Side-chain replacements in a minibinder for a bacterial HU protein

A loop tyrosine, the only one in the chain, marked the binding site on this HU family DNA-binding protein, alongside hydrophobic helix and strand residues and several charged side chains. The binder was a helical protein of 83 residues. All structures and binding effects described here were inferred by computation, and none was measured.

Target sequence: MAEKKLITKEDLAEQLATTGRMQKGEATKAIEIVFAAIAQGLVDPEYGAVKIAGFGQFVLVERPSRTGVNPSNTDEKIEIPASRAVKFKPSKTLKDLVNGK

Starting binder sequence: SNSIFALLIYAIVASVLLMAAARNLRKAIKSGSGKSIKEAKKAFEKAKNASKKLIEKAEERGFKDLAEELKEDIKDAEEIVNS

Computed backbone of the complex, before any changes:
Amino acid sequence: MAEKKLITKEDLAEQLATTGRMQKGEATKAIEIVFAAIAQGLVDPEYGAVKIAGFGQFVLVERPSRTGVNPSNTDEKIEIPASRAVKFKPSKTLKDLVNGK
Amino acid sequence: SNSIFALLIYAIVASVLLMAAARNLRKAIKSGSGKSIKEAKKAFEKAKNASKKLIEKAEERGFKDLAEELKEDIKDAEEIVNS
């Protein structure tokens, strides 16, 4: 099986710099601005979702607190606190692209 | 450029900026002065026009799902402003 590699922020900046005909420093800033805006939209108490045409939607979901056991010590009960998680729902455009359409 | 990947890059940026402009305009309406509202409205209209041009390009190239998603973007942004 072929080993799969990670695309990093640096790789994305290089791609954006090439496509947008800009310097890599400018491309890095643009990427950081976009993802900061996504994060701000997710943490905005009025919204909690960020929809991006052609890509998909980031959505907050609530996870309630629960009691569990330490898998290394089944006699120990642990409290797993309430949390929020981010889910990503791909758009049809993105789903079609990953399937070669 | 006419490839879907080039158009996707512009669509992602336009989508993020449109939603940010919509939220800023809504905030200005709720608590801002007339000048603040005027500036936020100008930015929102500029962002909508950029998305509309991308819709036209997507339709020209047969990327109907992308065009529909951008149209839903504009609808969602207008709803944010009016909420």
């Amino acid at each position: 099986m072929a080993e799969k590699k990670l695309i990093t922020k640096e790789d994305l900046a290089e791609q954006l710099a090439t496509t947008g005909r800009m310097q890599k420093g400018e491309a890095t800033k643009a990427i950081e601005i976009v993802f900061a805006a996504i994060a701000q939209g997710l943490v905005d108490p009025e919204y909690g979702a960020v929809k991006i045409a052609g890509f998909g939607q980031f959505v907050l979901v609530e996870r309630p607190s629960r009691t569990g056991v330490n898998p290394s010590n089944t006699d120990e009960k642990i409290e797993i606190p309430a949390s929020r998680a981010v889910k990503f729902k791909p758009s049809k455009t993105l789903k079609d692209l990953v399937n070669g359409k | 450029s006419n490839s879907i990947f080039a158009l996707l890059i512009y669509a992602i940026v336009a989508s993020v900026l449109l939603m940010a402009a919509a939220r800023n305009l809504r905030k200005a309406i709720k608590s801002g002065s007339g000048k603040s509202i005027k500036e936020a409205k100008k930015a929102f209209e500029k962002a909508k026009n950029a998305s509309k041009k991308l819709i036209e390009k997507a339709e020209e190239r047969g990327f109907k799902d992308l065009a529909e998603e951008l149209k839903e973007d504009i609808k969602d942004a207008e709803e944010i402003v009016n909420s």

Each step was compared with the reference, the best design up to that point. Replacements were always in the binder and came in groups, so individual contributions could only be inferred.

Step 1. The predicted effect of Leu8→Val and Val16→Tyr on binding was strongly negative. In helix 1, Leu8 had rested against target Gly54, and Val16 against target Val34 and Ile52. The variant could not be placed reliably. Valine may have fallen short at position 8, or tyrosine crowded the hydrophobic patch at 16.

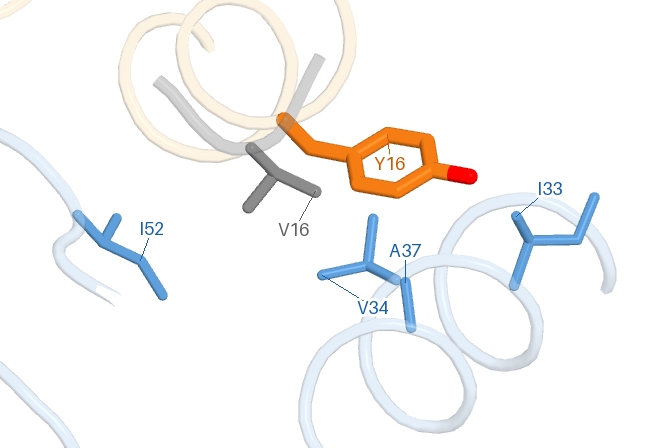
Val16→Tyr near target Ile33, Val34, Ala37 and Ile52, with the old side chain gray, the new one orange and target residues blue. These views use one predicted model apiece and draw its polar contacts as dashes; the description keeps to bonds found in a majority of the models.

Step 2. Arg23→Gln, Lys27→Glu and Glu69→Leu left the predicted hold on the target much looser, with no dependable binding mode. In helix 1, Arg23 had touched target Tyr47, while Lys27 had no regular partner. Glu69, in helix 3, had hydrogen-bonded to target Ser91, Thr93 and the Gly54 backbone, which a leucine side chain could not do.

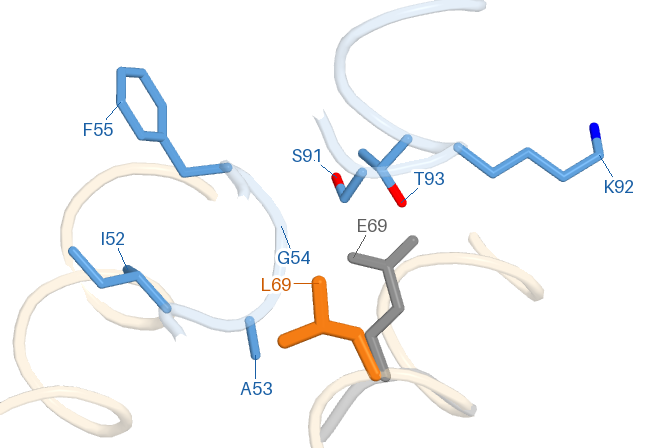
Glu69→Leu, overlaid on the earlier pose, near target Ala53, Gly54, Ser91 and Thr93.

Step 3. With Ile4→Val, Ile9→Val and Leu70→Glu included, the binder was predicted to underperform the reference. Ile4 had grazed target Thr93 and Leu97, Ile9 had met target Thr19, and Leu70 had covered target Ala53. The new pose was uncertain, but shorter side chains and a charge beside alanine plausibly eroded nonpolar contact.

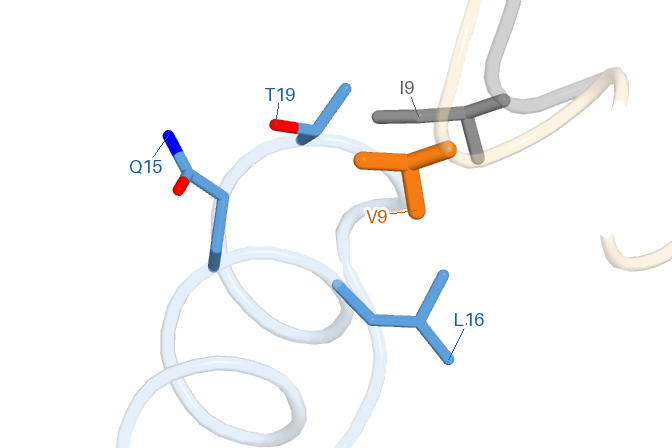
Ile9→Val near target Gln15, Leu16 and Thr19.

Step 4. For Ser15→Ala with Asp65→Thr, the computed verdict was worsened binding, and no clear pose emerged. Ser15, in helix 1, had hydrogen-bonded to the backbone of target Lys51 and Ala53, using a hydroxyl that alanine lacked. Asp65, in helix 3, had formed a salt bridge with target Lys92 but also lay near the like-charged target Asp96, so neutralizing it was a trade-off.

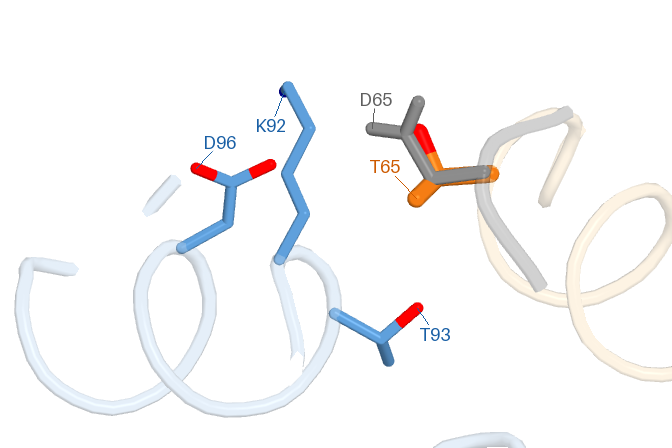
Asp65→Thr near target Lys92, Thr93 and Asp96.

Step 5. Leu17→Phe and Ala77→Arg were expected to strengthen the complex, and both were carried forward. Neither original residue had engaged the target consistently, nor did Phe17. Arg77, however, reached from helix 3 to hydrogen-bond with the backbone of target Lys51, a task suited to a long donor. Binder Met19 also settled against target Ala37 and Val50, and binder Arg23 gained a salt bridge to target Asp44.

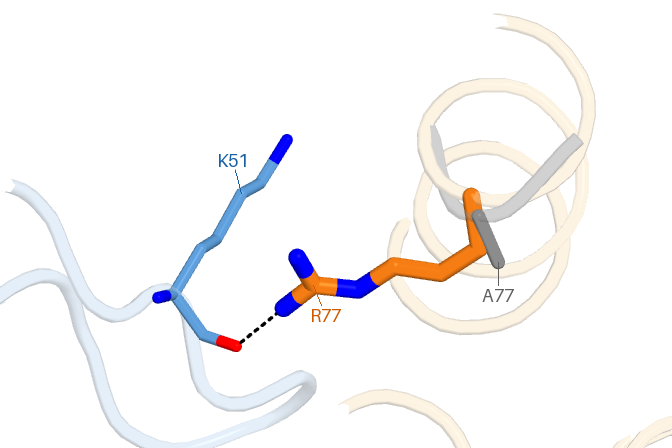
Ala77→Arg near target Lys51.

Step 6. Ala11→Leu, Leu66→Asn and Asp76→Trp had a large negative effect on predicted binding, and the pose was unresolved. Ala11 had skimmed target Ala53, perhaps leaving little room for leucine. In helix 3, the Leu66 backbone had hydrogen-bonded to target Thr93, and Asp76 had made a salt bridge with target Lys51 that tryptophan could not reproduce.

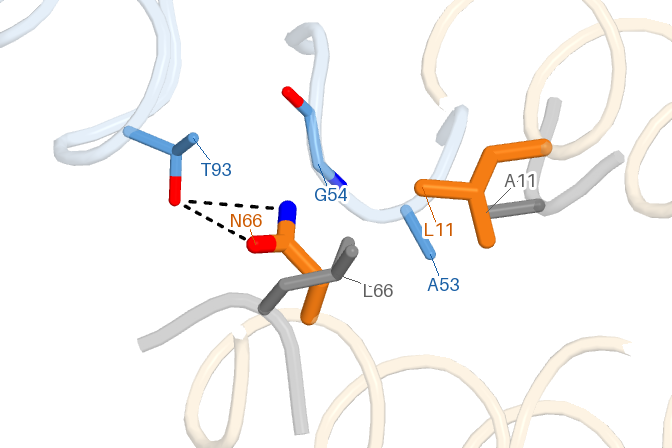
Leu66→Asn and Ala11→Leu near target Ala53, Gly54 and Thr93.

Step 7. Ile4→Val, Val16→Ala and Glu69→Ile loosened the modelled hold considerably, leaving no trustworthy placement. The first two removed carbon from side chains that had contacted target Leu97 and the target Val34/Ile52 patch, respectively. The third again stripped position 69 of its hydrogen-bond acceptors, whose partners by then included the target Lys92 backbone.

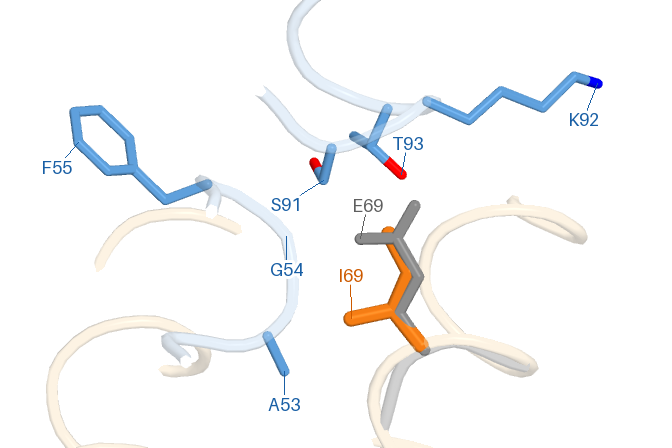
Glu69→Ile, overlaid on the earlier pose, near target Gly54, Ser91, Lys92 and Thr93.

Step 8. A binder carrying Ser15→Lys and Glu69→Ala was predicted to fall far behind the reference. Ser15 had nestled against target Ile52 and Ala53, bonding to the latter's backbone, in a space probably too confined for lysine. Alanine could supply none of the Glu69 side-chain hydrogen bonds. The variant's position on the target remained undetermined.

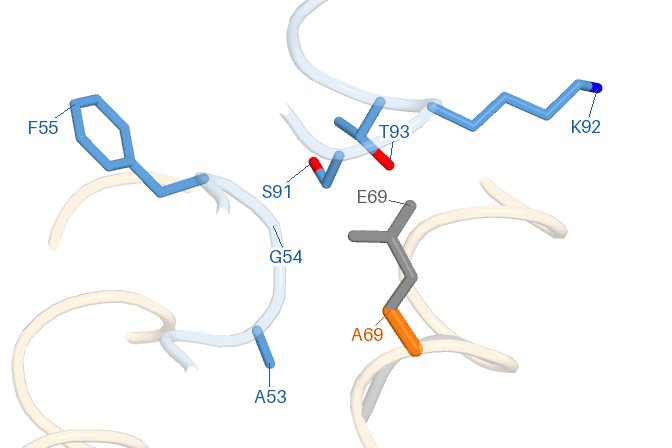
Glu69→Ala, overlaid on the earlier pose, near target Gly54, Ser91, Lys92 and Thr93.

Step 9. The computed verdict on Tyr10→Phe and Val13→Ile was improved binding, and both joined the reference. These helix 1 positions had lacked persistent target contacts. Phe10 now lay against target Thr19 and Gly20, and Ile13 reached target Leu16. Dropping a hydroxyl and adding a carbon apparently extended the nonpolar interface along this target helix.

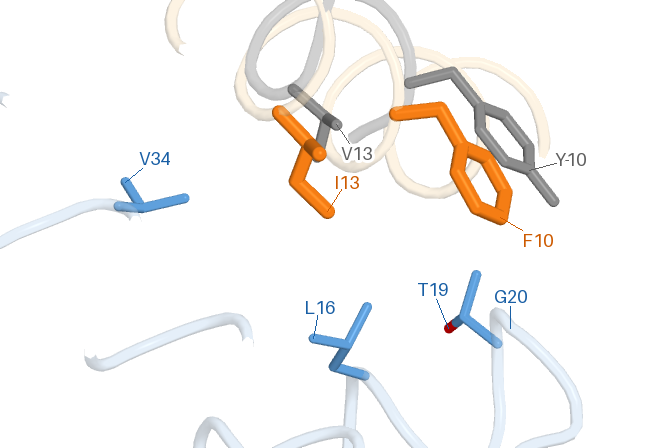
Tyr10→Phe and Val13→Ile near target Leu16, Thr19, Gly20 and Val34.

Step 10. Ser15→Met and Ile80→Leu were expected to weaken the complex greatly, and no credible pose was found. Ile80, late in helix 3, had only brushed target Tyr47. Ser15 was the likelier cause, since methionine, like alanine, could not keep its hydrogen bond to the target Ala53 backbone and, like lysine, added bulk.

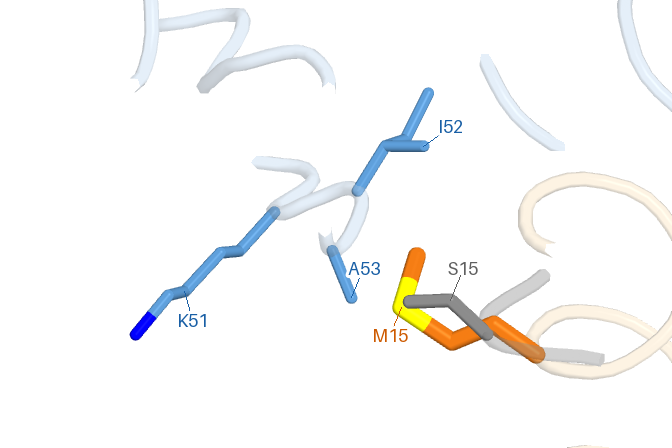
Ser15→Met near target Lys51, Ile52 and Ala53.

Step 11. The modelled effect of Ala6→Val, Ile13→Lys and Arg23→Phe was sharply negative. Val6 lost alanine's faint contact with target Thr19, and Lys13 abandoned target Leu16, a poor partner for a charge. Phe23 still leaned on target Tyr47 but gave up the salt bridge to target Asp44, suggesting that aromatic contact alone was insufficient.

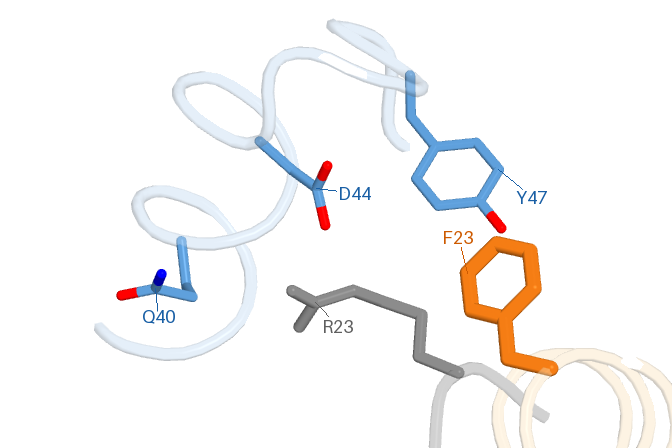
Arg23→Phe near target Gln40, Asp44 and Tyr47.

Step 12. Arg26→Asn and Glu69→His made the predicted hold far looser. In helix 1, the short, neutral Asn26 hardly reached target Glu46, arginine's salt-bridge partner. His69 touched target Ala53 and Gly54 but made none of glutamate's hydrogen bonds, so polarity alone seemed inadequate. Nearby, binder Asp65, Leu66 and Leu70 also lost contacts.

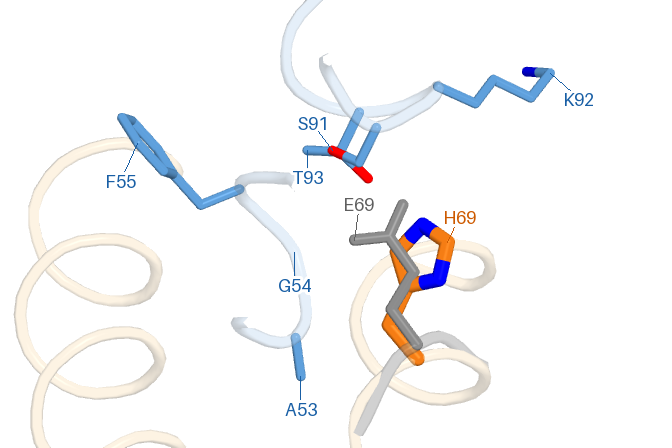
Glu69→His near target Ala53, Gly54, Ser91 and Thr93.

Step 13. With Arg23→Trp and Leu66→Gln, the binder was expected to trail the reference by a wide margin. Trp23 lay against target Glu46 and Tyr47 without the salt bridge to target Asp44. Gln66 kept its backbone hydrogen bond to target Thr93 and added packing there, but binder Glu69 lost its bonds to target Ser91 and the Thr93 backbone. The added packing apparently did not offset these polar losses.

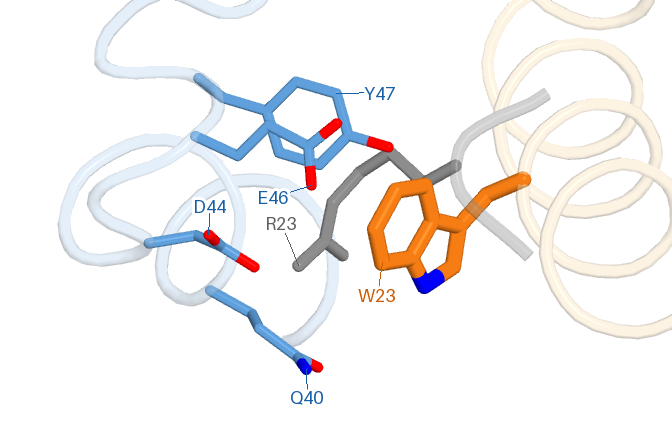
Arg23→Trp near target Gln40, Asp44, Glu46 and Tyr47.

Step 14. For Val16→Ile, Lys30→Leu and Arg77→Ser, predicted binding was much worse. Ile16 retained valine's partners, target Val34 and Ile52, although binder Ile13 and Met19 lost their packing, possibly because the extra carbon displaced helix 1. Leu30 forfeited a salt bridge with target Glu46, and the short Ser77 no longer reached the target Lys51 backbone.

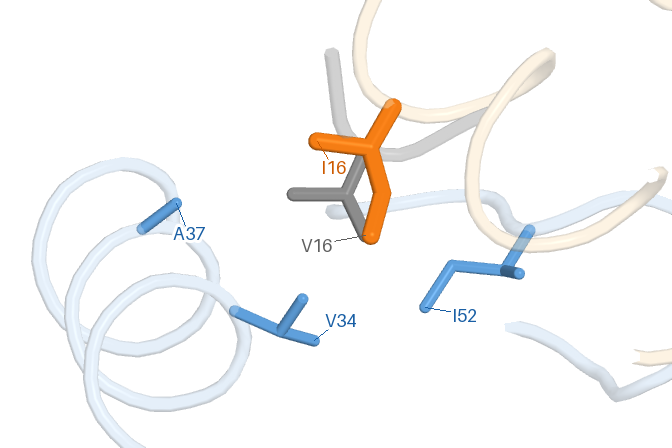
Val16→Ile near target Val34, Ala37 and Ile52.

Step 15. Asp65→Glu and Leu66→Phe were predicted to weaken the complex substantially. Glu65 still touched target Lys92 but lost both the salt bridge and the unfavorable approach to target Asp96. Phe66 packed against target Gly54 and Thr93, without the former backbone hydrogen bond. Binder Ser15, Glu69 and Leu70 all lost packing with target Ala53, as though the larger side chains had pushed the surfaces apart.

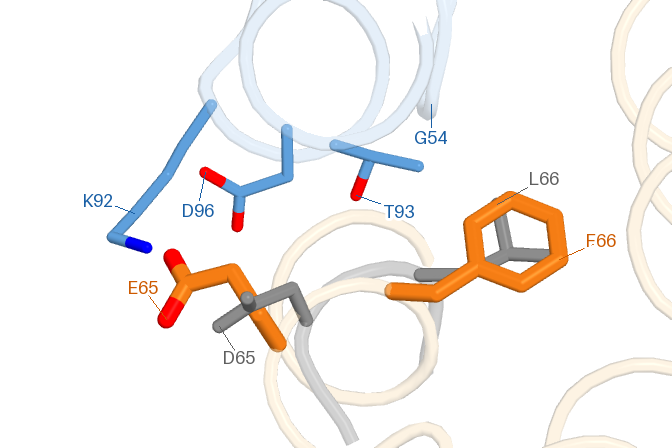
Asp65→Glu and Leu66→Phe near target Gly54, Lys92, Thr93 and Asp96.

Step 16. Ile9→Thr, Ile13→Val and Glu69→Asp had a negative effect on computed binding. Thr9 and Val13 gave up packing with target Thr19 and Leu16, respectively, and made only glancing contacts. Asp69 kept the charge and the bond to the target Gly54 backbone but missed target Ser91 and Thr93, implying that length mattered too. The backbone bond from binder Leu66 to target Thr93 also disappeared.

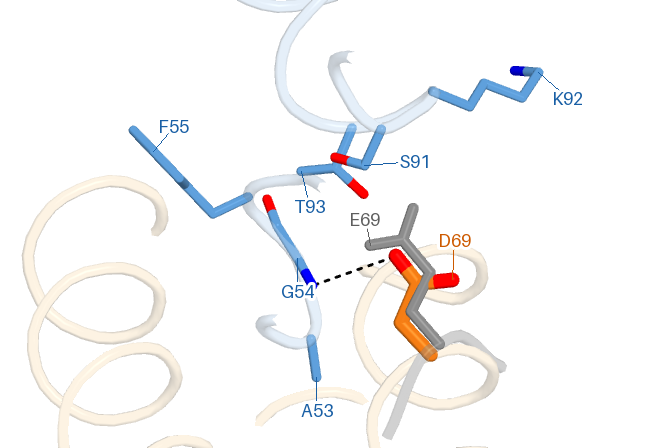
Glu69→Asp near target Ala53, Gly54, Ser91 and Thr93.

Step 17. Ile4→Phe, Leu18→Phe and Asp65→Thr tightened the predicted hold and were retained. Phe4 offered target Leu97 a broader side chain, while position 18 remained without a regular target partner. Thr65 packed against target Lys92 and Thr93, shedding both the salt bridge and the repulsion from target Asp96. Its acceptance here suggested that Ser15→Ala had been the liability in step 4, although the backgrounds differed. Binder Val16 gained target Ile38 and binder Phe17 gained target Ile33, while binder Leu66 and Asp73 lost contacts.

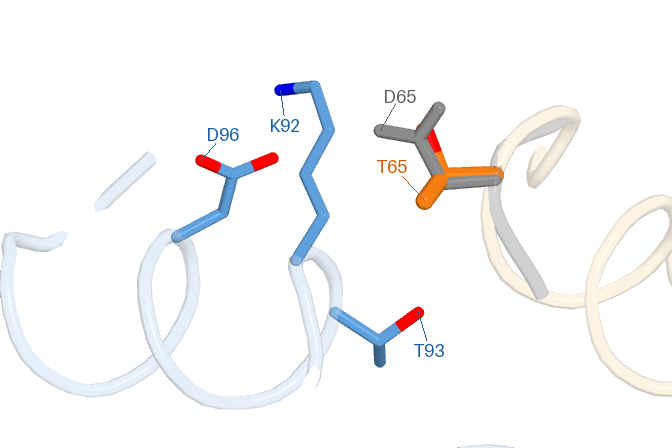
Asp65→Thr near target Lys92, Thr93 and Asp96.

The best design combined the replacements from steps 5, 9 and 17. It was predicted to bind far better than the starting binder, with a confidently modelled interface.

Final binder sequence: SNSFFALLIFAIIASVFFMAAARNLRKAIKSGSGKSIKEAKKAFEKAKNASKKLIEKAEERGFKTLAEELKEDIKDREEIVNS

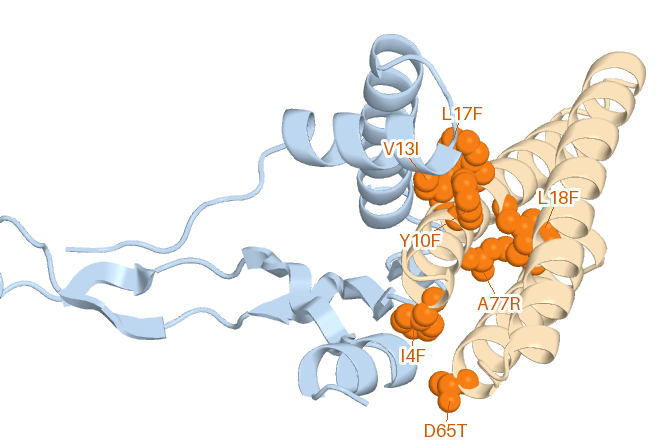
The final complex, with the target pale blue, the binder pale orange and side chains differing from the start as orange spheres.

The predictions favored a hydrophobic face on binder helix 1. Phe4 and Phe5 covered target Leu97, Phe10 and Ile13 met target Thr19 and Leu16, and Ile12, Val16, Phe17 and Met19 spanned the surface formed by target Ile33, Val34, Ala37, Ile38, Val50, Ile52 and Phe55. Valine appeared the best size at position 16, since every variant with a larger or smaller residue there fared worse.

Around this face, the models favored a small hydroxyl at 15 for the target Ala53 backbone, and a full-length glutamate at 69 for target Gly54 and Ser91 through Thr93. Basic residues at 23, 26 and 30 complemented target Asp44 and Glu46. Acids at 72 and 76 paired with target Lys51, whose backbone bonded to Arg77, and neutral threonine was acceptable at 65. Although no replacement was tested alone, the predictions argued against replacing Ser15, Leu66 or Glu69, shortening the hydrophobic contact residues, or trading the salt bridges at 23 and 76 for aromatic bulk.